# A minibinder against a PKD domain-containing protein

The starting design is a 63-residue minibinder with three helices. It lays the first and third against a surface made mostly of loops on its target, a PKD domain-containing protein from Actinomycetota.

Target sequence: MPEDPPSSDWIYIECQLTANEDDGTIGLWVEPRASAEQLARMLLARIKFRPIDIGLAPKGADAVALVGMPVWLWVDDPSSTTYGPASISAGGMSLTAKVTSVGWVMGDGAEFVCGKGTEWKKGMGGDPSPTCGHTYSERGTYTVRATTHWVAHWTGYGLSGDIPFQLTRTRQLEVGELQVIIKRGG

Starting design: MKEKAKALIEFLESKAKNESIKEELEEFKEKLEEADPEEAEKLMKELFDFYYEMWPLMEEEER

Predicted starting complex, target first:
Amino acid sequence: MPEDPPSSDWIYIECQLTANEDDGTIGLWVEPRASAEQLARMLLARIKFRPIDIGLAPKGADAVALVGMPVWLWVDDPSSTTYGPASISAGGMSLTAKVTSVGWVMGDGAEFVCGKGTEWKKGMGGDPSPTCGHTYSERGTYTVRATTHWVAHWTGYGLSGDIPFQLTRTRQLEVGELQVIIKRGG
Amino acid sequence: MKEKAKALIEFLESKAKNESIKEELEEFKEKLEEADPEEAEKLMKELFDFYYEMWPLMEEEER
């Protein structure tokens, strides 16, 4: 049962004393924004976010890309915890996390931002990806990095806010170069 | 176009562990040598299927 707040902008919350709700609650007056933001971060931590699985053509963990041949990039098998949206609600608070972009660092100096990308599939040919891709100009072994940029929007207790965060997946990509094979006579 | 396609086919053959895939690539190379421009374009699309789906070629060493 609340008494008068310390000031008019404080909010009253009730917390269970233990995980067992039969053990009762304690009521507390708290400073509104800092306390609401803390609760939102606790909710956010309950969602087990993961970096995306990198979709890349040429396909395969040991695939070798080639200089001058387009590489296709996408978010492979997206889910609520890798690409969103993901939501959670508890204790009068709701939170929804969404990906705003996927940042790519290709290891050769190229950096760019995409959406979900387009999965290469049989029959699509050798054109550049319509949405997200890269073509290497030099052979080498590169670390490809994909970073999801997230914003979790929360509402509760008459307040709202945003919590940005990011997650990164890497993979290695070997890039080779075609050789003109010259046979005797031809 | 045909010289780059031939080099790509030979690259794929060097990575393939499946003998039936190697034979298919050799047949593909022969078809490409005889192809007119329209048929060559179609064959190039099929060749890109092999290139972009290389994972099965590299992982099937037991066949």

On binder helix 1, Ala7, Leu8 and Phe11 gather around target Leu178. On helix 3, Tyr51 and Tyr52 both meet target Pro58, while Phe48, Asp49 and Glu53 face the target loop running from Trp120 to Gly126.

All structures and binding effects here are computed predictions, with no experimental measurements behind them. Each round makes substitutions in the best design so far, called the reference, and is judged against it.

## Helix 1 and the hydrophobic patch at target Leu178

Round 1 tries F11A+Y52H+E59R. Phe11 touches target Val64, Leu66 and Leu178. Tyr52 lies against target Ala57, Pro58, Pro70 and Trp120, hydrogen bonding to the Pro70 backbone, while Glu59 has no lasting contact. The predicted effect on binding is strongly negative. Ala11 only grazes Leu178, and His52 loses Pro70, bonding instead to the backbone of target Gly125. Arg59 forms a salt bridge with target Asp62, which apparently cannot offset the lost packing, though no single substitution can be blamed.

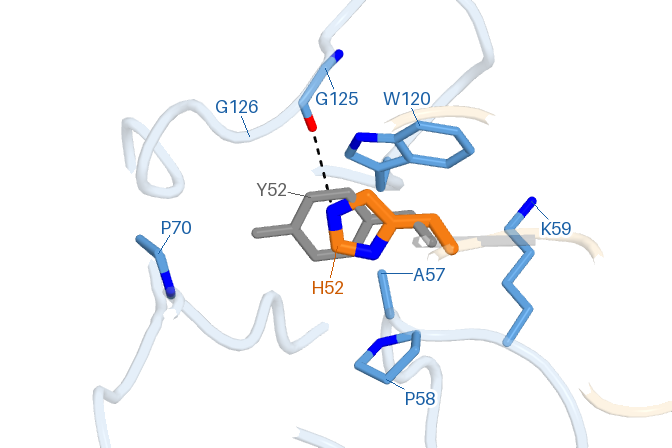
Y52H beside target Pro58, Pro70, Trp120 and Gly125, with the old side chain in gray, the new one in orange and target residues in blue. The close-ups each come from a single predicted structure, whose polar contacts are dashed; some don't hold up in repeat predictions, and the text doesn't count them.

Round 2 tries A7T+F11V+Y51I. Ala7 shares target Leu178 with Phe11, while Tyr51 touches target Pro58, Leu66 and Met69 and hydrogen bonds to the Leu66 backbone. Predicted binding trails that of the reference by a wide margin. Thr7 hardly reaches Leu178, Val11 keeps only Leu178, and Ile51 keeps only Met69. Shortening two aromatic side chains probably leaves target Leu66 uncovered from both helices.

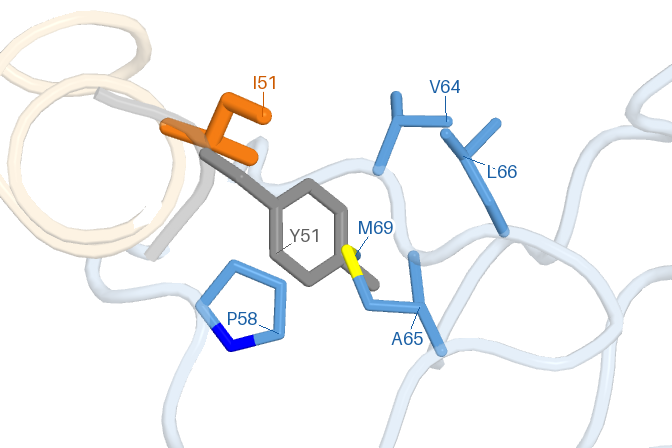
Y51I among target Pro58, Leu66 and Met69.

Round 3 makes F11L alone, replacing the ring that spans target Val64, Leu66 and Leu178. Compared with the reference, the computed outcome is a large loss. Leu11 holds Leu178 but misses the other two. New contacts elsewhere, including binder Lys4 with target Val180, do not compensate. Leucine is also hydrophobic, so the patch seems to need the reach and broad face of the ring.

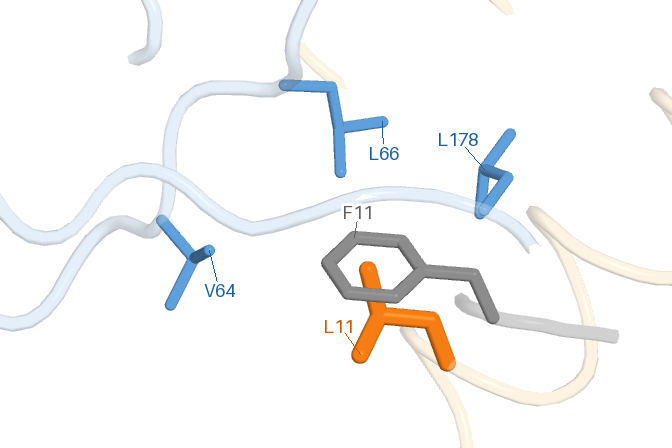
F11L facing target Val64, Leu66 and Leu178.

Round 4 puts a short, branched side chain on the same three-residue patch with F11V. Predicted affinity declines steeply from the reference. Val11 merely brushes target Leu66, Glu177 and Leu178, which again suggests that a smaller side chain cannot bridge the gap between helix and target.

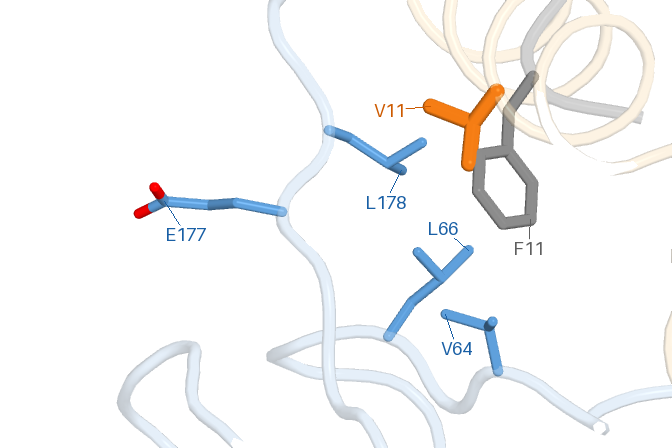
F11V with target Val64, Leu66, Glu177 and Leu178.

## The target loop from Trp120 to Gly126

Round 5 tries F11S+D49N+W55Y. Phe11 covers the hydrophobic patch, Asp49 rests against target Trp120 and Lys122 and bonds to the Gly123 backbone, and Trp55 skims target Lys59 and Asp62. The modelled effect on binding is sharply negative. The variant cannot be placed reliably on the target, so its contacts are unknown. Losing Phe11 could be enough, given the previous two rounds, leaving the other substitutions unjudged.

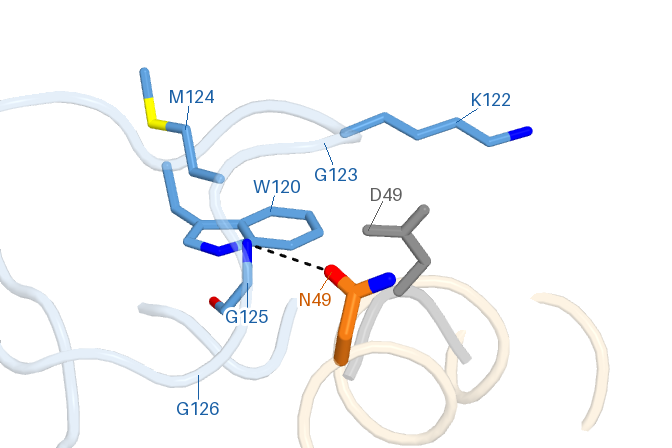
D49N beside the target loop from Trp120 to Gly126.

Round 6 tries L8R+E10S+E53Q. Leu8 touches target Leu178, Glu53 touches target Trp120, and Glu10 has no regular partner on the target. Binding is predicted to fall far behind that of the reference, and no dependable bound arrangement emerges. A charged arginine beside the hydrophobic patch is a plausible cause, but it is not tested alone.

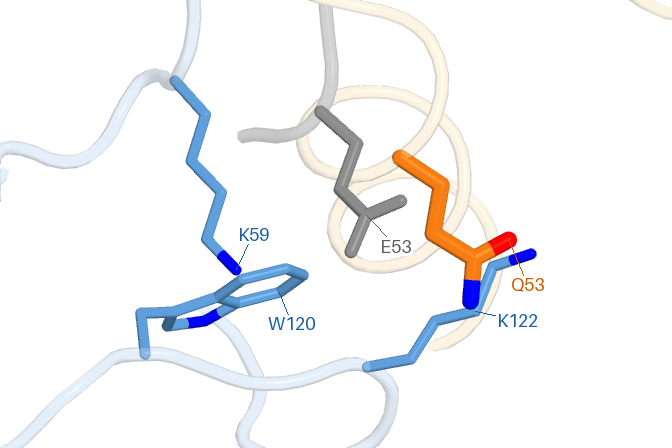
E53Q near target Lys59, Trp120 and Lys122, with the variant overlaid on the earlier design's pose.

Round 7 enlarges three side chains with F48W+D49E+Y51W. Phe48 lies over target Met69, Gly125 and Gly126, Asp49 bonds to target Gly123, and Tyr51 bonds to target Leu66. Against the reference, the predicted result is a heavy loss. The binder shifts: Trp48 reaches target Gly68 and Pro70, Glu49 keeps its Gly123 bond, and Trp51 bonds to the backbone of target Val64. Phe11 leaves its whole patch for target Ile181 and Ile182. The added bulk on helix 3 probably pushes helix 1 out of place.

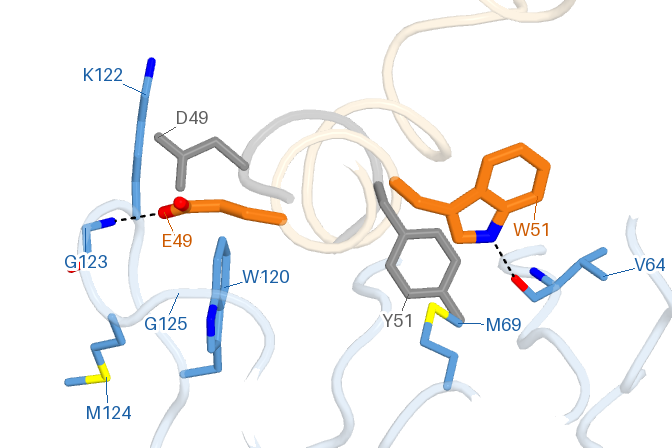
Y51W and D49E with target Val64, Met69, Trp120 and Gly123.

Round 8 makes F48L alone, at the ring covering target Met69, Gly125 and Gly126. Computed affinity improves on the reference, and F48L is carried forward. Leu48 keeps both glycines and lets go of Met69, so the contacts alone do not explain the gain. Glycines leave the backbone exposed, and a smaller side chain may let the helix settle against it more easily.

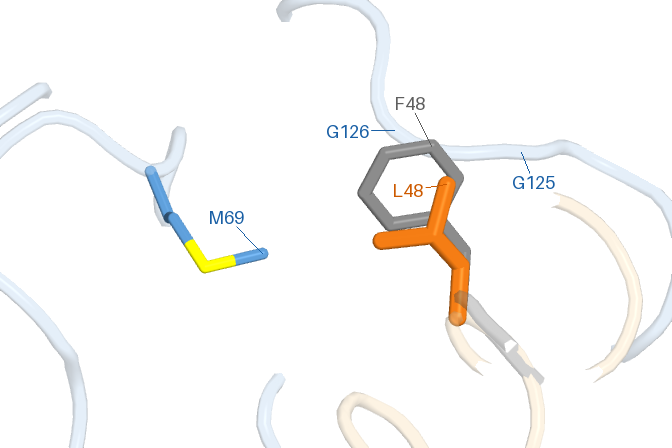
F48L over target Met69, Gly125 and Gly126.

## The end of helix 3 and the target loop around Lys59

Round 9 tries E53L+W55A+P56E. In the updated reference, Glu53 touches target Trp120 and Lys122 and forms a salt bridge with target Lys59. Trp55 leans on that lysine and shares a backbone hydrogen bond with it, while Pro56 has no persistent contact. The predicted effect on binding is positive, and all three substitutions are kept. Leu53 gives up the salt bridge but touches all three partners, Ala55 retains the backbone bond, and binder Met58 picks up target Asp62. Glu56 stays free of the target. Leucine may suit the tryptophan ring and the hydrocarbon stems of the lysines, though its contribution is not isolated.

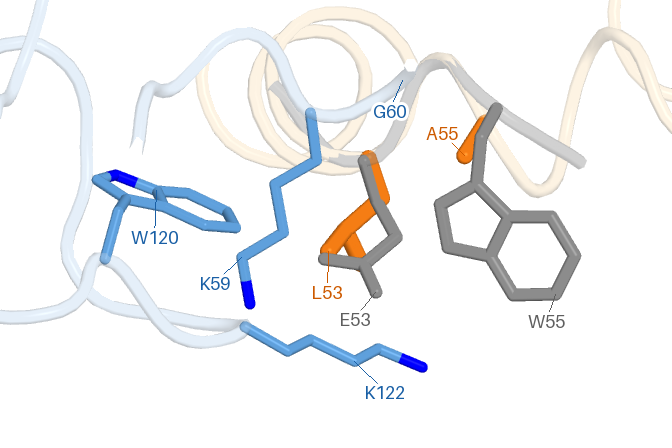
E53L and W55A beside target Lys59, Gly60, Trp120 and Lys122.

Round 10 tries E30K+M54W+A55P. Glu30, on helix 2, does not engage the target. Met54 touches target Pro58, Ala63 and Val64, and both it and Ala55 make backbone hydrogen bonds with target Lys59. Modelled binding trails that of the reference. Trp54 loses Pro58, Pro55 rests on target Lys59 and Gly60, and both backbone bonds disappear. Proline has no amide hydrogen to donate and tryptophan is bulky, so either could disturb this close approach of the two chains.

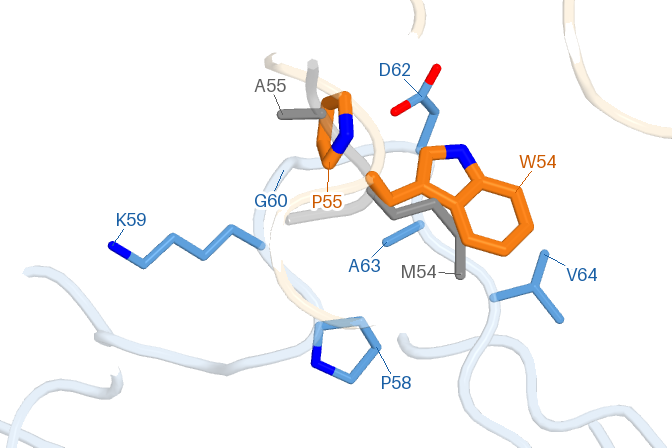
M54W and A55P along the target loop from Pro58 to Val64.

## The rim and center of the interface

Round 11 makes K4F, where the lysine only brushes target Leu178. Relative to the reference, the predicted outcome is a wash, and Lys4 stays. Phe4 makes fuller contact with Leu178, but that residue already meets binder Leu8 and Phe11, so further cover may add little.

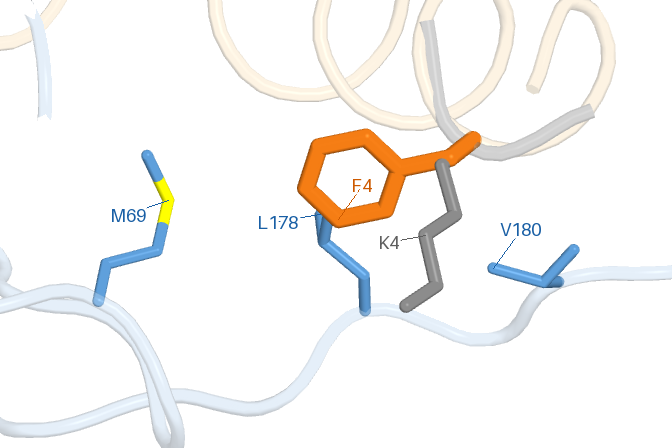
K4F near target Met69, Leu178 and Val180.

Round 12 makes Y51K. Tyr51 now touches target Pro58, Ala65, Leu66 and Met69, with its hydrogen bond to the Leu66 backbone intact. Expected affinity drops far below the reference, and the variant has no trustworthy placement. Lysine likely fails to fill the ring's space while bringing a charge into largely nonpolar surroundings.

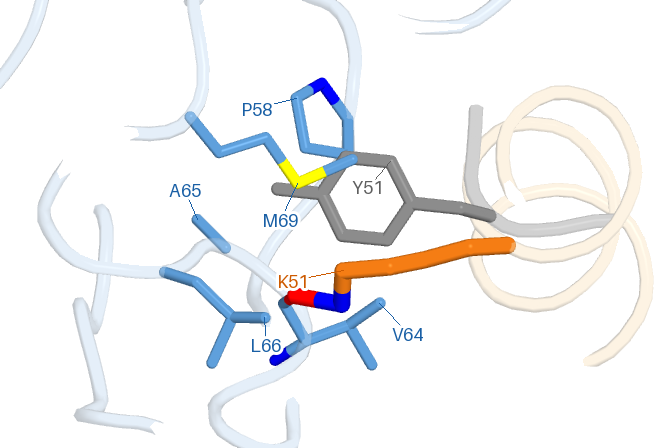
Y51K among target Pro58, Ala65, Leu66 and Met69.

Round 13 tries L48Y+L53V+M54I. Leu48 sits on target Gly125 and Gly126, Leu53 on target Lys59, Trp120 and Lys122, and Met54 on target Pro58, Ala63 and Val64. The computed effect on binding is negative. Tyr48 adds target Met69, but Val53 loses Lys59, Ile54 keeps only Ala63, and positions 54 and 55 lose their backbone bonds to Lys59. Beta-branched residues favor helices less and may loosen this segment. Restoring a ring at 48 may also hurt, in line with round 8.

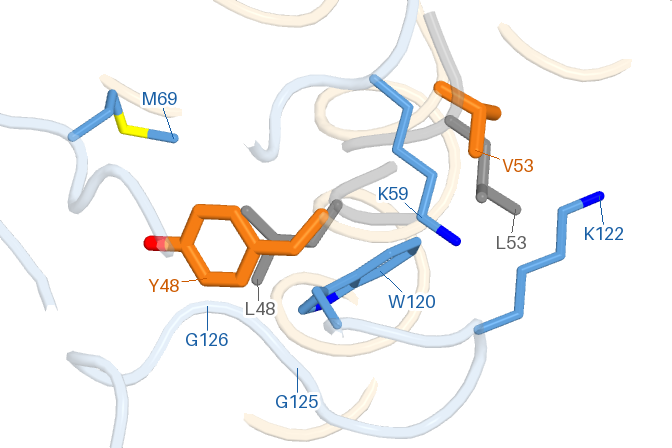
L48Y and L53V with target Lys59, Met69, Trp120, Lys122 and Gly125.

Round 14 makes D49E, lengthening the side chain that touches target Trp120 and Lys122 and bonds to the Gly123 backbone. Predicted binding resembles that of the reference, so Asp49 remains. Glu49 reproduces those interactions, although binder Leu48 slips off target Gly125. The site appears to have room for either acid.

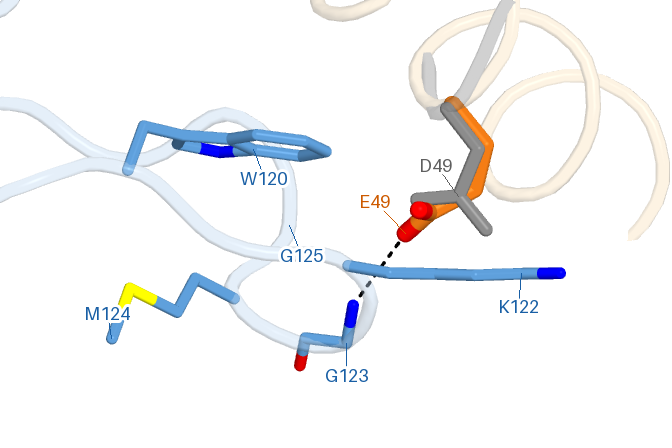
D49E beside target Trp120, Lys122 and Gly123.

## Both helices around target Val64

Round 15 tries K15Q+E24I+A55W. Lys15 touches target Val64, Glu24 has no stable target contact, and Ala55 bonds through its backbone to target Lys59. Against the reference, the predicted outcome is a gain, and all three substitutions are carried forward. Gln15 eases away from Val64 and Ile24 stays off the target. Trp55 spreads across target Pro58, Asp62, Ala63 and Val64 and hydrogen bonds to the Asp62 backbone. Elsewhere, Leu48 gains target Met69 and Asp49 adds a bond to target Gly125.

Tryptophan is the starting residue at 55, where it originally made only glancing contact. Its changed neighbors may now let it sit differently, which is a reason to revisit a position once its surroundings have changed.

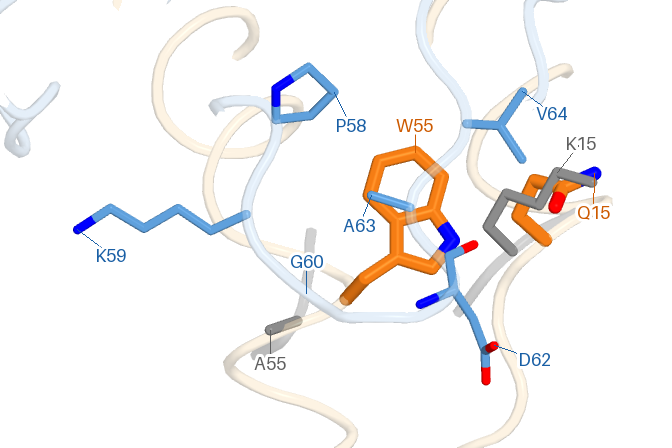
A55W and K15Q with target Pro58, Asp62, Ala63 and Val64.

Round 16 tries L25A+M54L+W55A. Neither Leu25 nor, in this reference, Met54 consistently touches the target, whereas Trp55 covers the target loop from Pro58 to Val64. Binding is expected to lag behind the reference. Ala55 reaches only target Ala63, the other two positions remain unengaged, and binder Glu59 comes close to the like charge of target Asp62. Losing the indole is the likeliest cause, though L25A could also affect the binder's own fold.

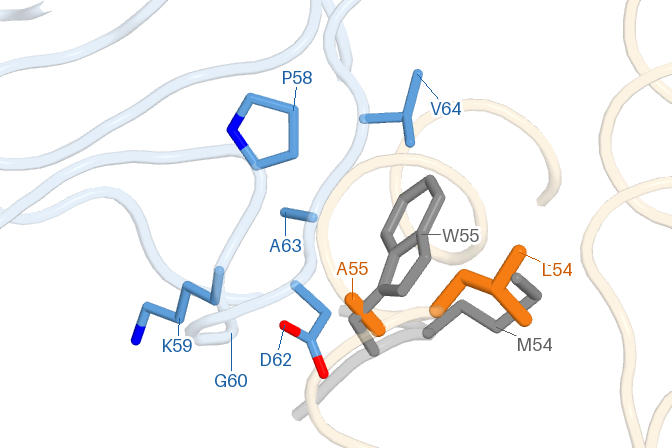
W55A and M54L beside target Pro58, Asp62, Ala63 and Val64.

Round 17 tries K4Y+L8E+Q15M. Leu8 rests against target Leu178, while Lys4 skims target Leu178 and Val180 and Gln15 skims target Val64. Predicted affinity declines sharply from the reference, with no reliable complex to inspect. As in round 6, a charge replaces Leu8, which suggests that this position should stay nonpolar, although both rounds include other substitutions.

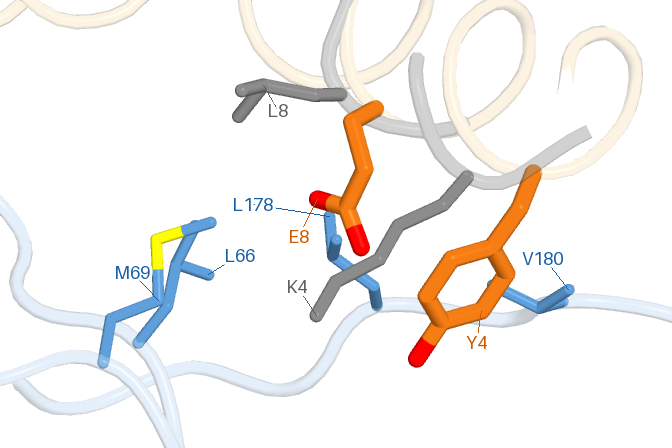
L8E and K4Y near target Leu66, Met69, Leu178 and Val180, with the variant overlaid on the earlier design's pose.

Round 18 tries F11I+Y51R+E56A. Phe11 and Tyr51 both contact target Leu66 and its hydrophobic surroundings, and Glu56 now touches target Lys59 and shares a backbone hydrogen bond with it. The predicted effect on binding is severely negative. The binder's position becomes uncertain, probably because it loses two rings that each proved costly to replace alone. The effect of E56A cannot be separated out.

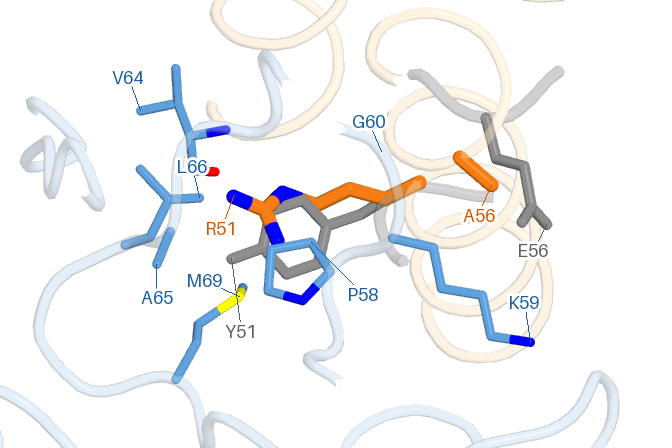
Y51R and E56A with target Pro58, Lys59, Leu66 and Met69.

## The whole interface

The best design comes from round 15 and is predicted to bind far better than the start. It carries K15Q+E24I+F48L+E53L+P56E, and its interface is modelled with confidence.

Final design: MKEKAKALIEFLESQAKNESIKEILEEFKEKLEEADPEEAEKLMKELLDFYYLMWELMEEEER

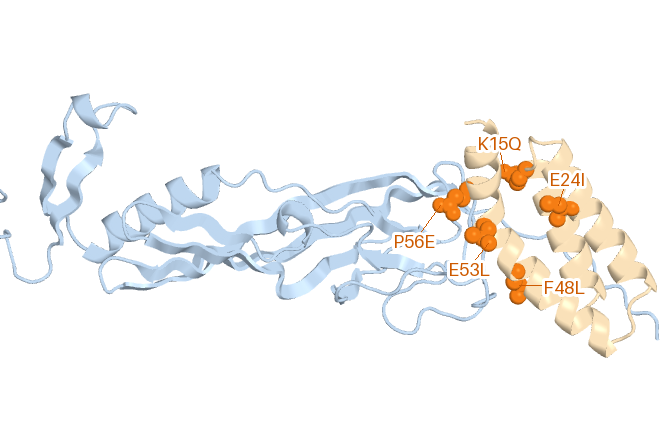
The final complex, with the target in pale blue, the binder in pale orange and side chains that differ from the start as orange spheres.

The predictions favor an aromatic center. Binder Phe11 spans target Val64, Leu66 and Leu178, and binder Tyr51 combines hydrophobic packing with a hydrogen bond to the Leu66 backbone. Single substitutions support both. Tyr52, between target Pro58, Pro70 and Trp120, and a nonpolar Leu8 also look worth keeping, on less direct evidence.

Along the target's Trp120 loop, the predictions prefer leucine to phenylalanine at binder position 48 and accept either acid at 49. Leu53 against target Trp120 and Trp55 across the target's Pro58 to Val64 loop belong to favored combinations, as does Glu56, whose backbone pairs with target Lys59. At the rim, binder Lys17 forms a salt bridge with target Asp62, though its value is untested.

The predictions disfavor smaller side chains at 11, charges at 51 and probably at 8, and enlarging 48 and 51 together. Substitutions that break the backbone pairing with target Lys59 without replacing it also look best avoided.